# Recognition of a flavin reductase like domain by a minibinder

The target is the flavin reductase like domain-containing protein from Candidatus Woesearchaeota.

Target sequence: MSVVLTCRGNLKVFGVDKEKDLAVVVDFHSFASRNPLQYAVFLKKFSSAVDIIRNSNCFAINFAYIKGLPEEFDEFEKTECEKLDCPRLKGSDSWLECEVKHELDLGDYVLFVGSVLFES

Starting minibinder: NEEEEEEILKEFIKELKKEVKEFVKASDDDDDDEDKEYLKDKILRGFKAIVLFFSDNPEVLRKFKEFMEENSFLYIYYRSYAKNYKRFFR

Computed backbone of the complex, before any changes:
């Protein structure tokens, strides 16, 4: 089973902004709280997803039974989240929609902890 | 539009050239290998971000690929990292 983070937001490249969707296979992740329900993900600090999430303040976690995914990809079959302006994987029927509550710079990773606003 | 994005691409290439010049200068100084590794990671991040930025404009992205593949001094420094990202474009 793969855990895939999806996000939508402004990507800034050399001072120029454009809204992009991005999917990232997440190596390190866990539920972080039961009450309130929170989910933690660790992203490499130079991933474009970090910049996108900093601007959007939200992300989705997709639980998928797909192998062979690249680490990051922007072309995927997608549909929309129920509560958030964020894409989700069309082929996954199990997902979380998260609003960022905490962010910590850890070195080569950035931790995002999100409040779960929707659980499939 | 495509014409505006072509002009934006020209500016991104200019900025990448600056970063590559910084890397070449750091390599000549025989200083800390960690500084060289940081600059390599920064350049790779820039390359990845440019590809993502133009992913919805295939003509502009093709021009960026052509620029990288024409044996420019930028391509020499990106070569090992660019192979990994060609597979993710398609």
């Amino acid at each position: 089973m793969s855990v895939v983070l999806t996000c939508r937001g402004n990507l800034k490249v050399f001072g120029v902004d454009k809204e992009k969707d991005l999917a990232v296979v997440v190596d390190f992740h866990s539920f972080a709280s039961r009450n309130p329900l929170q989910y933690a993900v660790f992203l490499k600090k130079f991933s474009s997803a970090v910049d996108i999430i900093r601007n959007s303040n939200c992300f989705a976690i997709n639980f998928a039974y797909i192998k062979g995914l690249p680490e990051e990809f922007d072309e995927f079959e997608k549909t929309e989240c129920e509560k958030l302006d964020c894409p989700r994987l069309k082929g996954s029927d199990s997902w979380l929609e998260c609003e960022v509550k905490h962010e910590l710079d850890l070195g080569d990773y950035v931790l995002f902890v999100g409040s779960v606003l929707f659980e499939s | 539009n495509e014409e505006e994005e072509e002009e934006i691409l020209k500016e991104f290439i200019k900025e990448l050239k600056k970063e590559v010049k910084e890397f070449v200068k750091a390599s000549d100084d025989d200083d800390d290998d960690e500084d060289k590794e940081y600059l390599k990671d920064k350049i790779l991040r820039g390359f990845k971000a440019i590809v993502l930025f133009f992913s919805d404009n295939p003509e502009v992205l093709r021009k960026f690929k052509e620029f990288m593949e024409e044996n420019s001094f930028l391509y020499i420094y990106y070569r090992s990292y660019a192979k990994n990202y060609k597979r993710f474009f398609r």

Everything said here about structure and binding comes from computed models, not from measurement.

## Helix 2 and its neighbors

The first mutant changes E to L at position 19 and R to Y at position 45, and is expected to bind about as well as the starting design, which remains the current lead. Binder L19 rests against target F14, as the glutamate did. Binder Y45 keeps target F46 and trades a salt bridge with target D51 for a hydrogen bond to E71 and packing against K44, S47 and E72. Gains and losses may cancel.

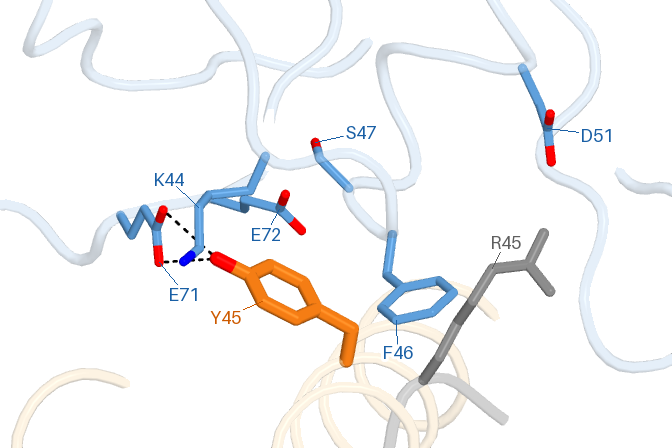
R to Y at position 45 near target F46, D51 and E71, with the old side chain gray, the new one orange and target residues blue. Dashes in these pictures mark polar contacts in a single prediction; the text counts only contacts that most of the models share.

Changing E to S at position 15, L to G at 52, F to W at 54 and S to A at 55 is predicted to impair binding severely. No reliable complex emerges. In the lead, binder L52 lies against target L11, K20, L22 and D74, while binder S55 hydrogen bonds to K20 and D74. Removing both the leucine side chain and the serine hydroxyl plausibly undermines this patch.

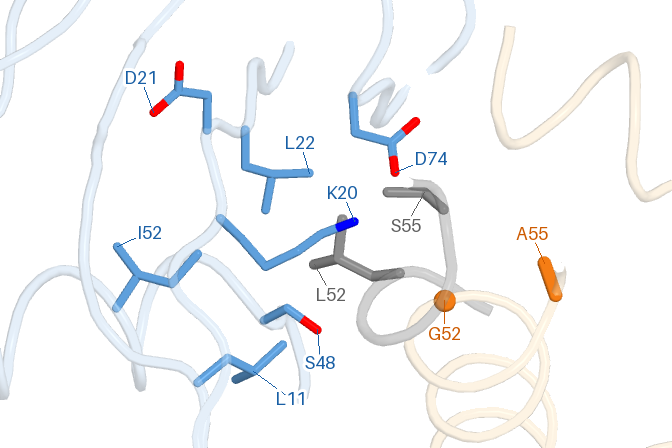
L to G at position 52 and S to A at 55, with target L11, K20, L22 and D74.

With E to D at position 15, R to N at 45, D to N at 56 and F to L at 89, the mutant is expected to be a weaker binder. Binder D15 and N45 still reach target F14 and F46, respectively, and position 89 makes no lasting contact. The neutral amides, however, forfeit salt bridges from position 45 to target D51 and from 56 to target K18 and K20, a likely cost.

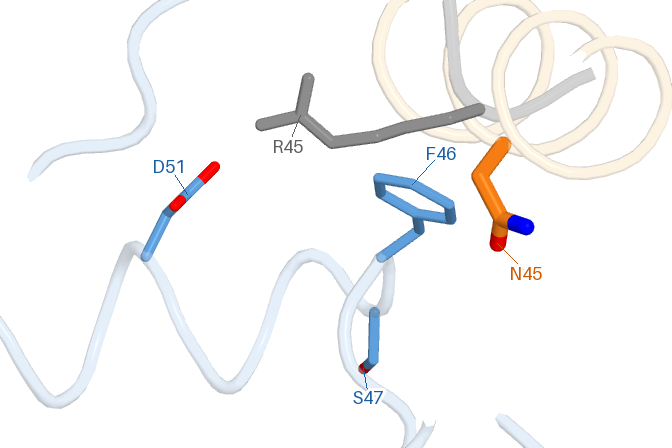
R to N at position 45, with target F46, S47 and D51.

## The target's V13 to K20 stretch

Substituting E to F at position 5, F to M at 12 and I to T at 50 gives a mutant that is inferior by the score. Binder F12 spans target V13, F14 and V16, whereas methionine misses V16. Position 5 loses its salt bridge to target K18, and binder E15 and E19 leave target F14. A few contacts form elsewhere, but apparently do not repay the thinner cover of this hydrophobic patch.

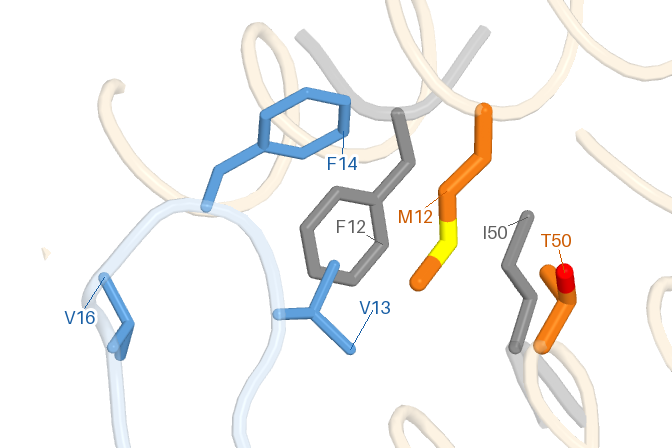
F to M at position 12 and I to T at 50, with target V13, F14 and V16.

The combination of E to D at position 5, F to W at 12 and F to Y at 53 is expected to be a much weaker binder. Binder D5 no longer reaches target K18, and binder L52 and D56 lose some contacts. Yet both new rings keep their predecessors' partners, so the contacts hardly explain so large a decline.

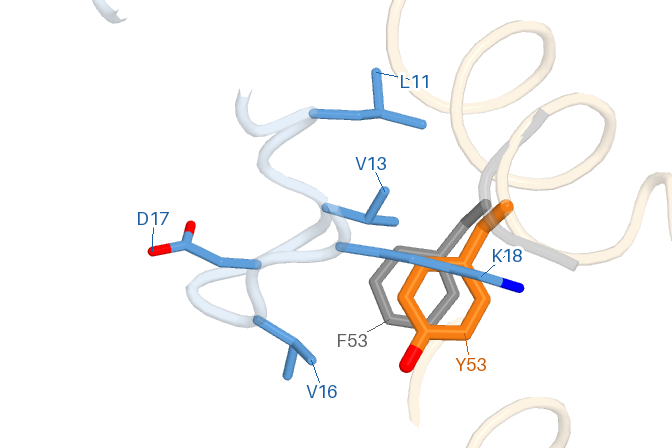
F to Y at position 53, with target V13, V16 and K18.

For E to R at position 15 with L to I at 52, predicted binding is essentially unchanged. Binder R15 still lies on target F14, suggesting that the side chain's aliphatic stem matters more than its charge. Binder I52 loses target D74 but retains L11, K20 and L22, along with the backbone hydrogen bond to K20.

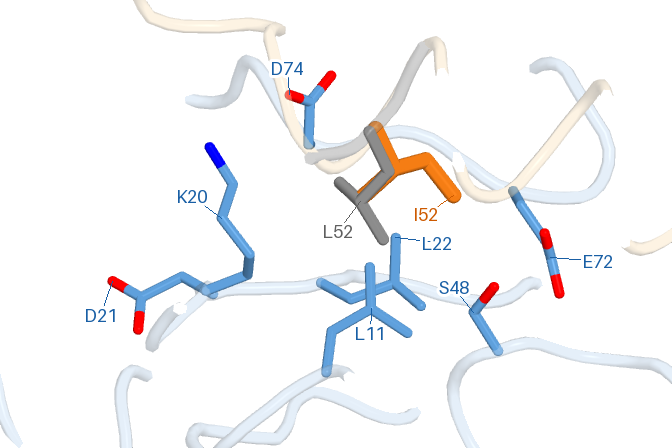
L to I at position 52, with target L11, K20, L22 and D74.

A mutant with F to P at position 12, K to I at 48 and I to L at 50 is far inferior by the score. The binder shifts on the target. Its P12 retains only target F14, releasing V13 and V16, while I48 settles against target E72 and L50 grazes V13. Proline lacks the aromatic surface and may also distort helix 1, making it the main suspect.

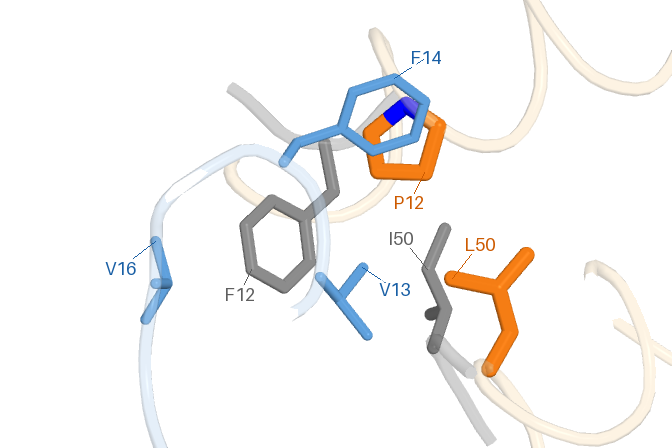
F to P at position 12 and I to L at 50, with target V13, F14 and V16.

Next, E to L at position 5, R to Y at 45 and P to K at 58 are predicted neither to improve nor to impair binding. The pose shifts, with binder Y45 again packing around target F46 and hydrogen bonding to E71. Neither L5 nor K58 of the binder holds a target contact, so the salt bridge from position 5 to target K18 seems dispensable here.

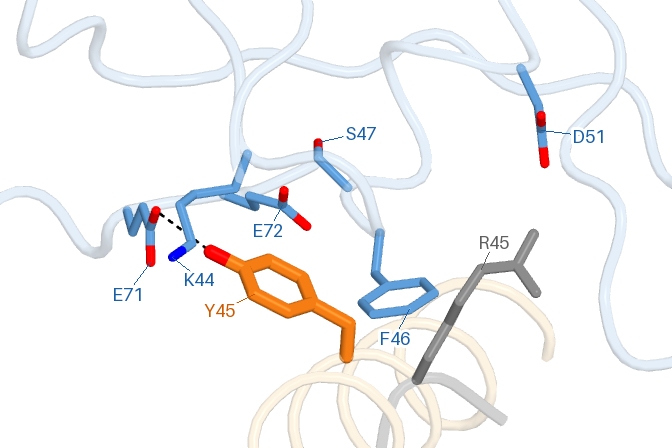
R to Y at position 45, with target K44, F46, S47 and E71.

Replacing F with L at position 12, and F with Y at 53, 54 and 89, is predicted to impair binding greatly. Binder Y53 adds contacts with target D17 and K20, while Y54 and Y89 have no steady partners. Binder L12, like methionine earlier, misses target V16. Every mutant so far that replaces binder F12 has fared worse, hinting at a close fit, though none isolates that change.

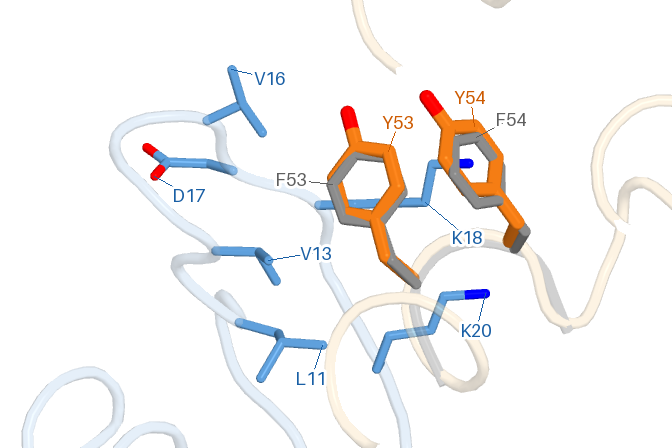
F to Y at positions 53 and 54, with target V13, V16, D17, K18 and K20.

## The target-facing side of helix 2

The pair D to G at position 30 and A to G at 49 is predicted to improve binding, and this mutant becomes the current lead. Position 30 has no stable target contact, and binder G49 only brushes target L11 and V13. Binder I50 gains target F14 and binder N84 gains target P70, while binder L52 and D56 shed contacts. Losing a methyl group may let the helix settle differently, but the contacts offer no clear explanation.

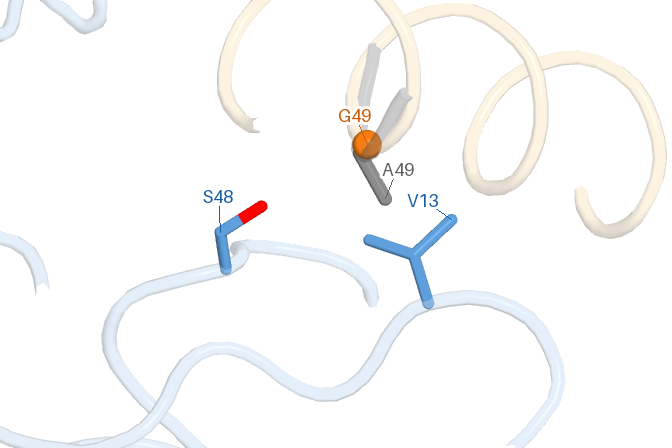
A to G at position 49, with target V13 and S48.

Introducing E to K at position 15, L to K at 16, D to A at 41 and L to F at 52 is expected to give a far weaker binder. The model cannot place it with confidence. In the lead, binder E15 and L16 cover target F14, binder D41 meets target F46, and binder L52 adjoins target L22 and D74. Charge at 16 or crowding at 52 could be responsible.

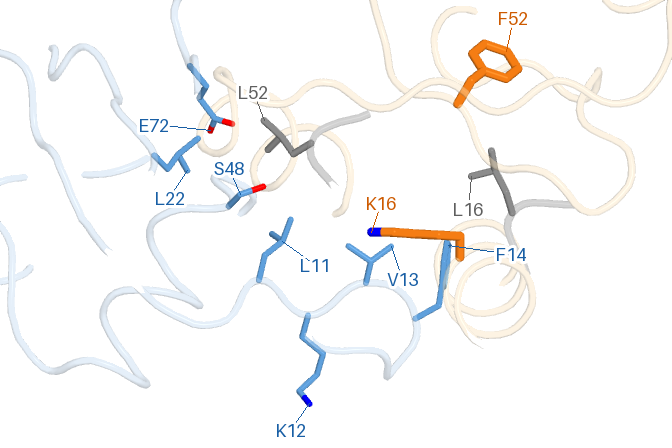
L to F at position 52 and L to K at 16, overlaid on the earlier design's pose, with target L11, V13, F14 and L22.

With D to S at position 41 and R to Y at 45, the score is level with the current lead. Both binder residues still touch target F46, and Y45 again exchanges the salt bridge to target D51 for a hydrogen bond to E71. In three mutants, this tyrosine's wider contacts have brought no net predicted gain.

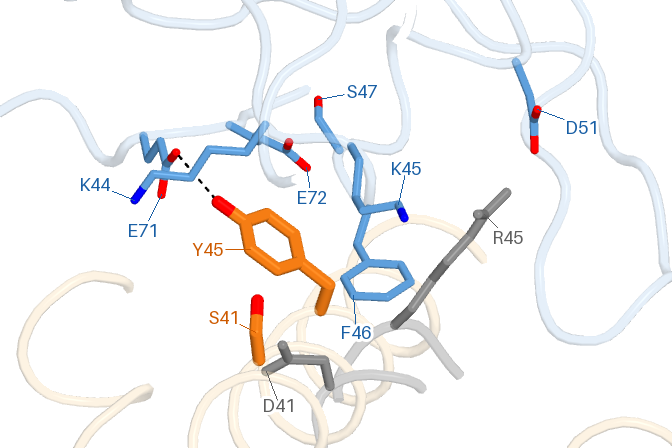
R to Y at position 45 and D to S at 41, with target F46, D51 and E71.

Combining R to K at position 45, I to W at 50, F to E at 53 and K to V at 83 is predicted to impair binding sharply. The binder docks differently: positions 45, 50 and 53 leave the target, and binder V83 meets target F46. A carboxylate is probably a poor replacement for the ring that lay on target V13, V16 and K18, and tryptophan may be too bulky at 50.

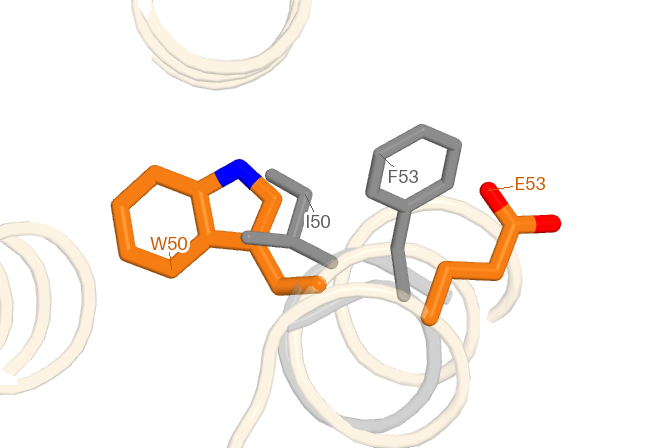
F to E at position 53 and I to W at 50, with the old binder laid onto the new pose and no target residue near enough to draw.

## Around the target's P70 to E75 loop

Two substitutions, E to I at position 19 and S to Q at 55, leave the mutant much inferior by the score. Binder I19 keeps target F14. Binder Q55 hydrogen bonds to target D74 but not K20, whereas serine bridges both, and contacts with target F46, P70 and E75 lapse elsewhere. The longer side chain may fit poorly, although I19 could share the blame.

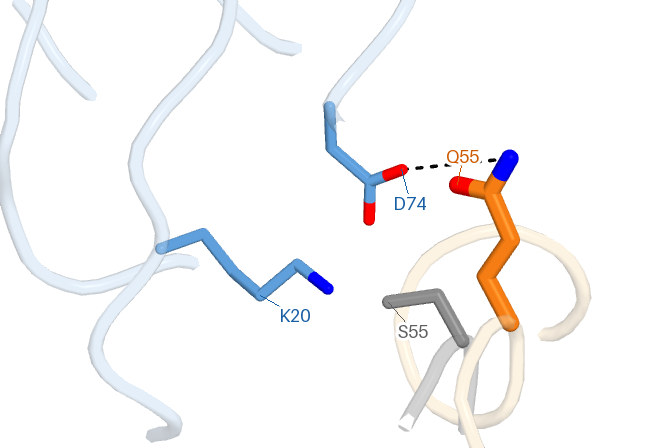
S to Q at position 55, with target K20 and D74.

The mutant carrying I to L at position 8, D to E at 41, I to K at 76 and F to Y at 88 is expected to be a stronger binder, and takes over as the current lead. Where phenylalanine had no steady contact, binder Y88 hydrogen bonds to target D74, including its backbone, and packs against E75. Binder L8 reaches target V16, binder E41 stays on target F46, and binder K76 has no partner. The new hydroxyl and the leucine packing are both plausible contributors.

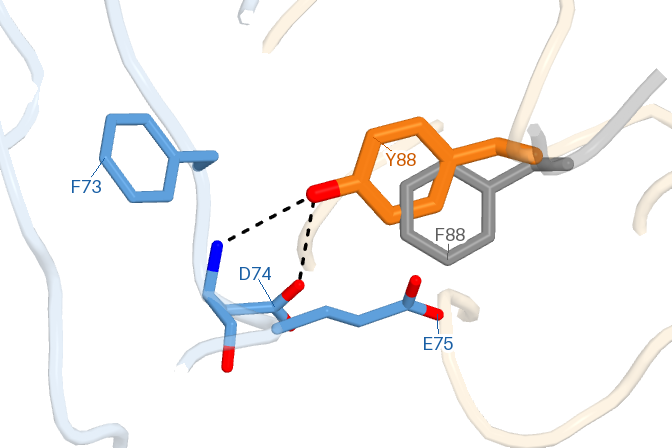
F to Y at position 88, with target F73, D74 and E75.

Changing F to Y at position 53 and N to R at 84 makes no appreciable difference to predicted binding. Binder Y53 preserves the packing on target V13, V16 and K18 and the backbone hydrogen bond to K18, while position 84 still only skims target P70. Tyrosine thus seems tolerated at 53, which points to other substitutions in the earlier mutants containing it.

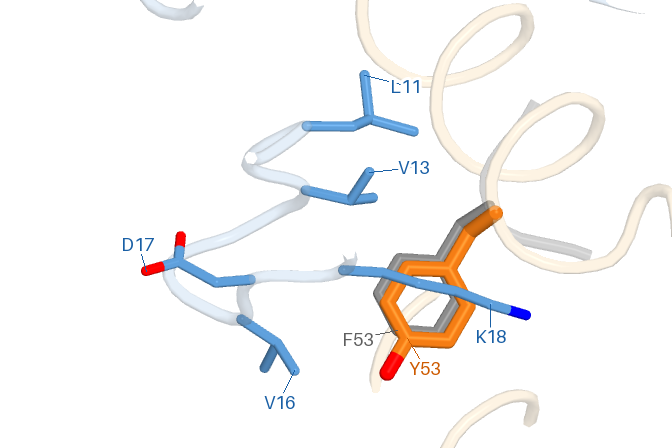
F to Y at position 53, with target V13, V16, D17 and K18.

Together, I to A at position 43, K to R at 48 and F to Y at 53 are superior by the score, and all three pass into the current lead. Binder K48 formed a salt bridge with target E72; arginine pairs with both E71 and E72 and hydrogen bonds to the backbone of target F46. Its broad guanidinium group is the likeliest source of the gain, since Y53 keeps the same contacts, but an indirect effect of A43, which makes none, remains possible.

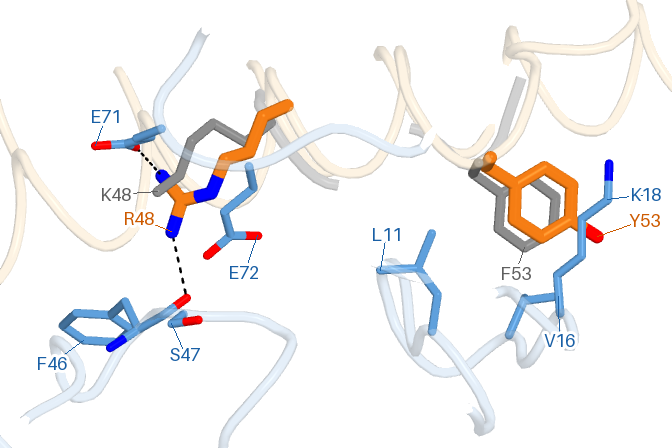
F to Y at position 53 and K to R at 48, with target V16, K18, F46, E71 and E72.

Making L to V at position 16, L to F at 52 and Y to K at 53 is expected to yield a much weaker binder. No trustworthy pose is found. The substitutions shorten a side chain that lay on target F14, enlarge one beside target F73 and D74, and put a charge where a ring covered target V13 and V16. Any of these could disrupt the fit.

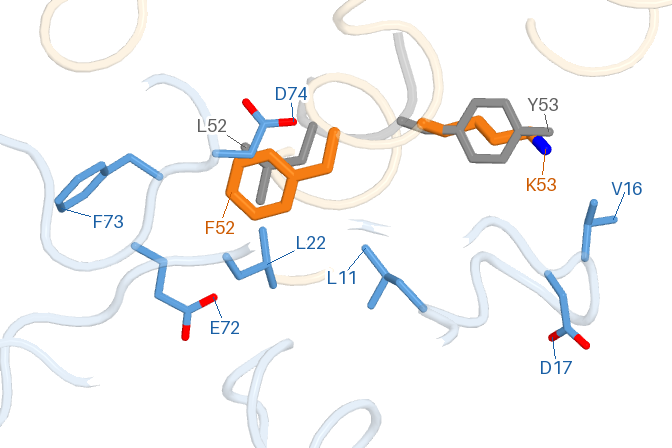
L to F at position 52 and Y to K at 53, with target L11, V16, L22, F73 and D74.

## The interface as a whole

The best design carries L8, G30, E41, A43, R48, G49, Y53, K76 and Y88. It has a confidently modelled interface and is expected to be a far stronger binder than the starting design.

Final sequence: NEEEEEELLKEFIKELKKEVKEFVKASDDGDDDEDKEYLKEKALRGFRGIVLYFSDNPEVLRKFKEFMEENSFLYKYYRSYAKNYKRYFR

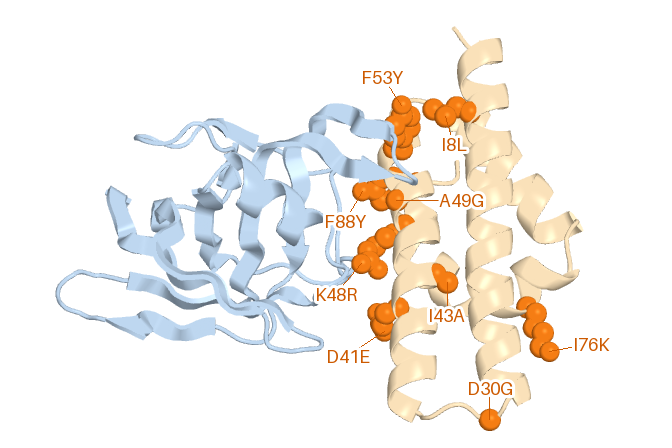
The final complex, with the target pale blue, the binder pale orange and side chains that differ from the start as orange spheres.

The predictions favor nonpolar cover for target V13, F14 and V16: on the binder, leucine at 8 and 16, phenylalanine at 12, isoleucine at 50, and phenylalanine or tyrosine at 53. Binder positions 52 and 53 also make backbone hydrogen bonds to target K20 and K18, and leucine or isoleucine suits 52. Around target F46, binder positions 41 and 45 accept several side chains.

The charged surface favors well-placed polar groups on the binder: arginine at 48 for target E71 and E72, serine at 55 between target K20 and D74, aspartate at 56 for target K18, and tyrosine at 88 for target D74 and E75.

The predictions argue against replacing binder F12 or S55, putting glycine or phenylalanine at 52, or placing a charge at 16 or 53. Because every mutant combines substitutions, these preferences for individual positions remain inferences.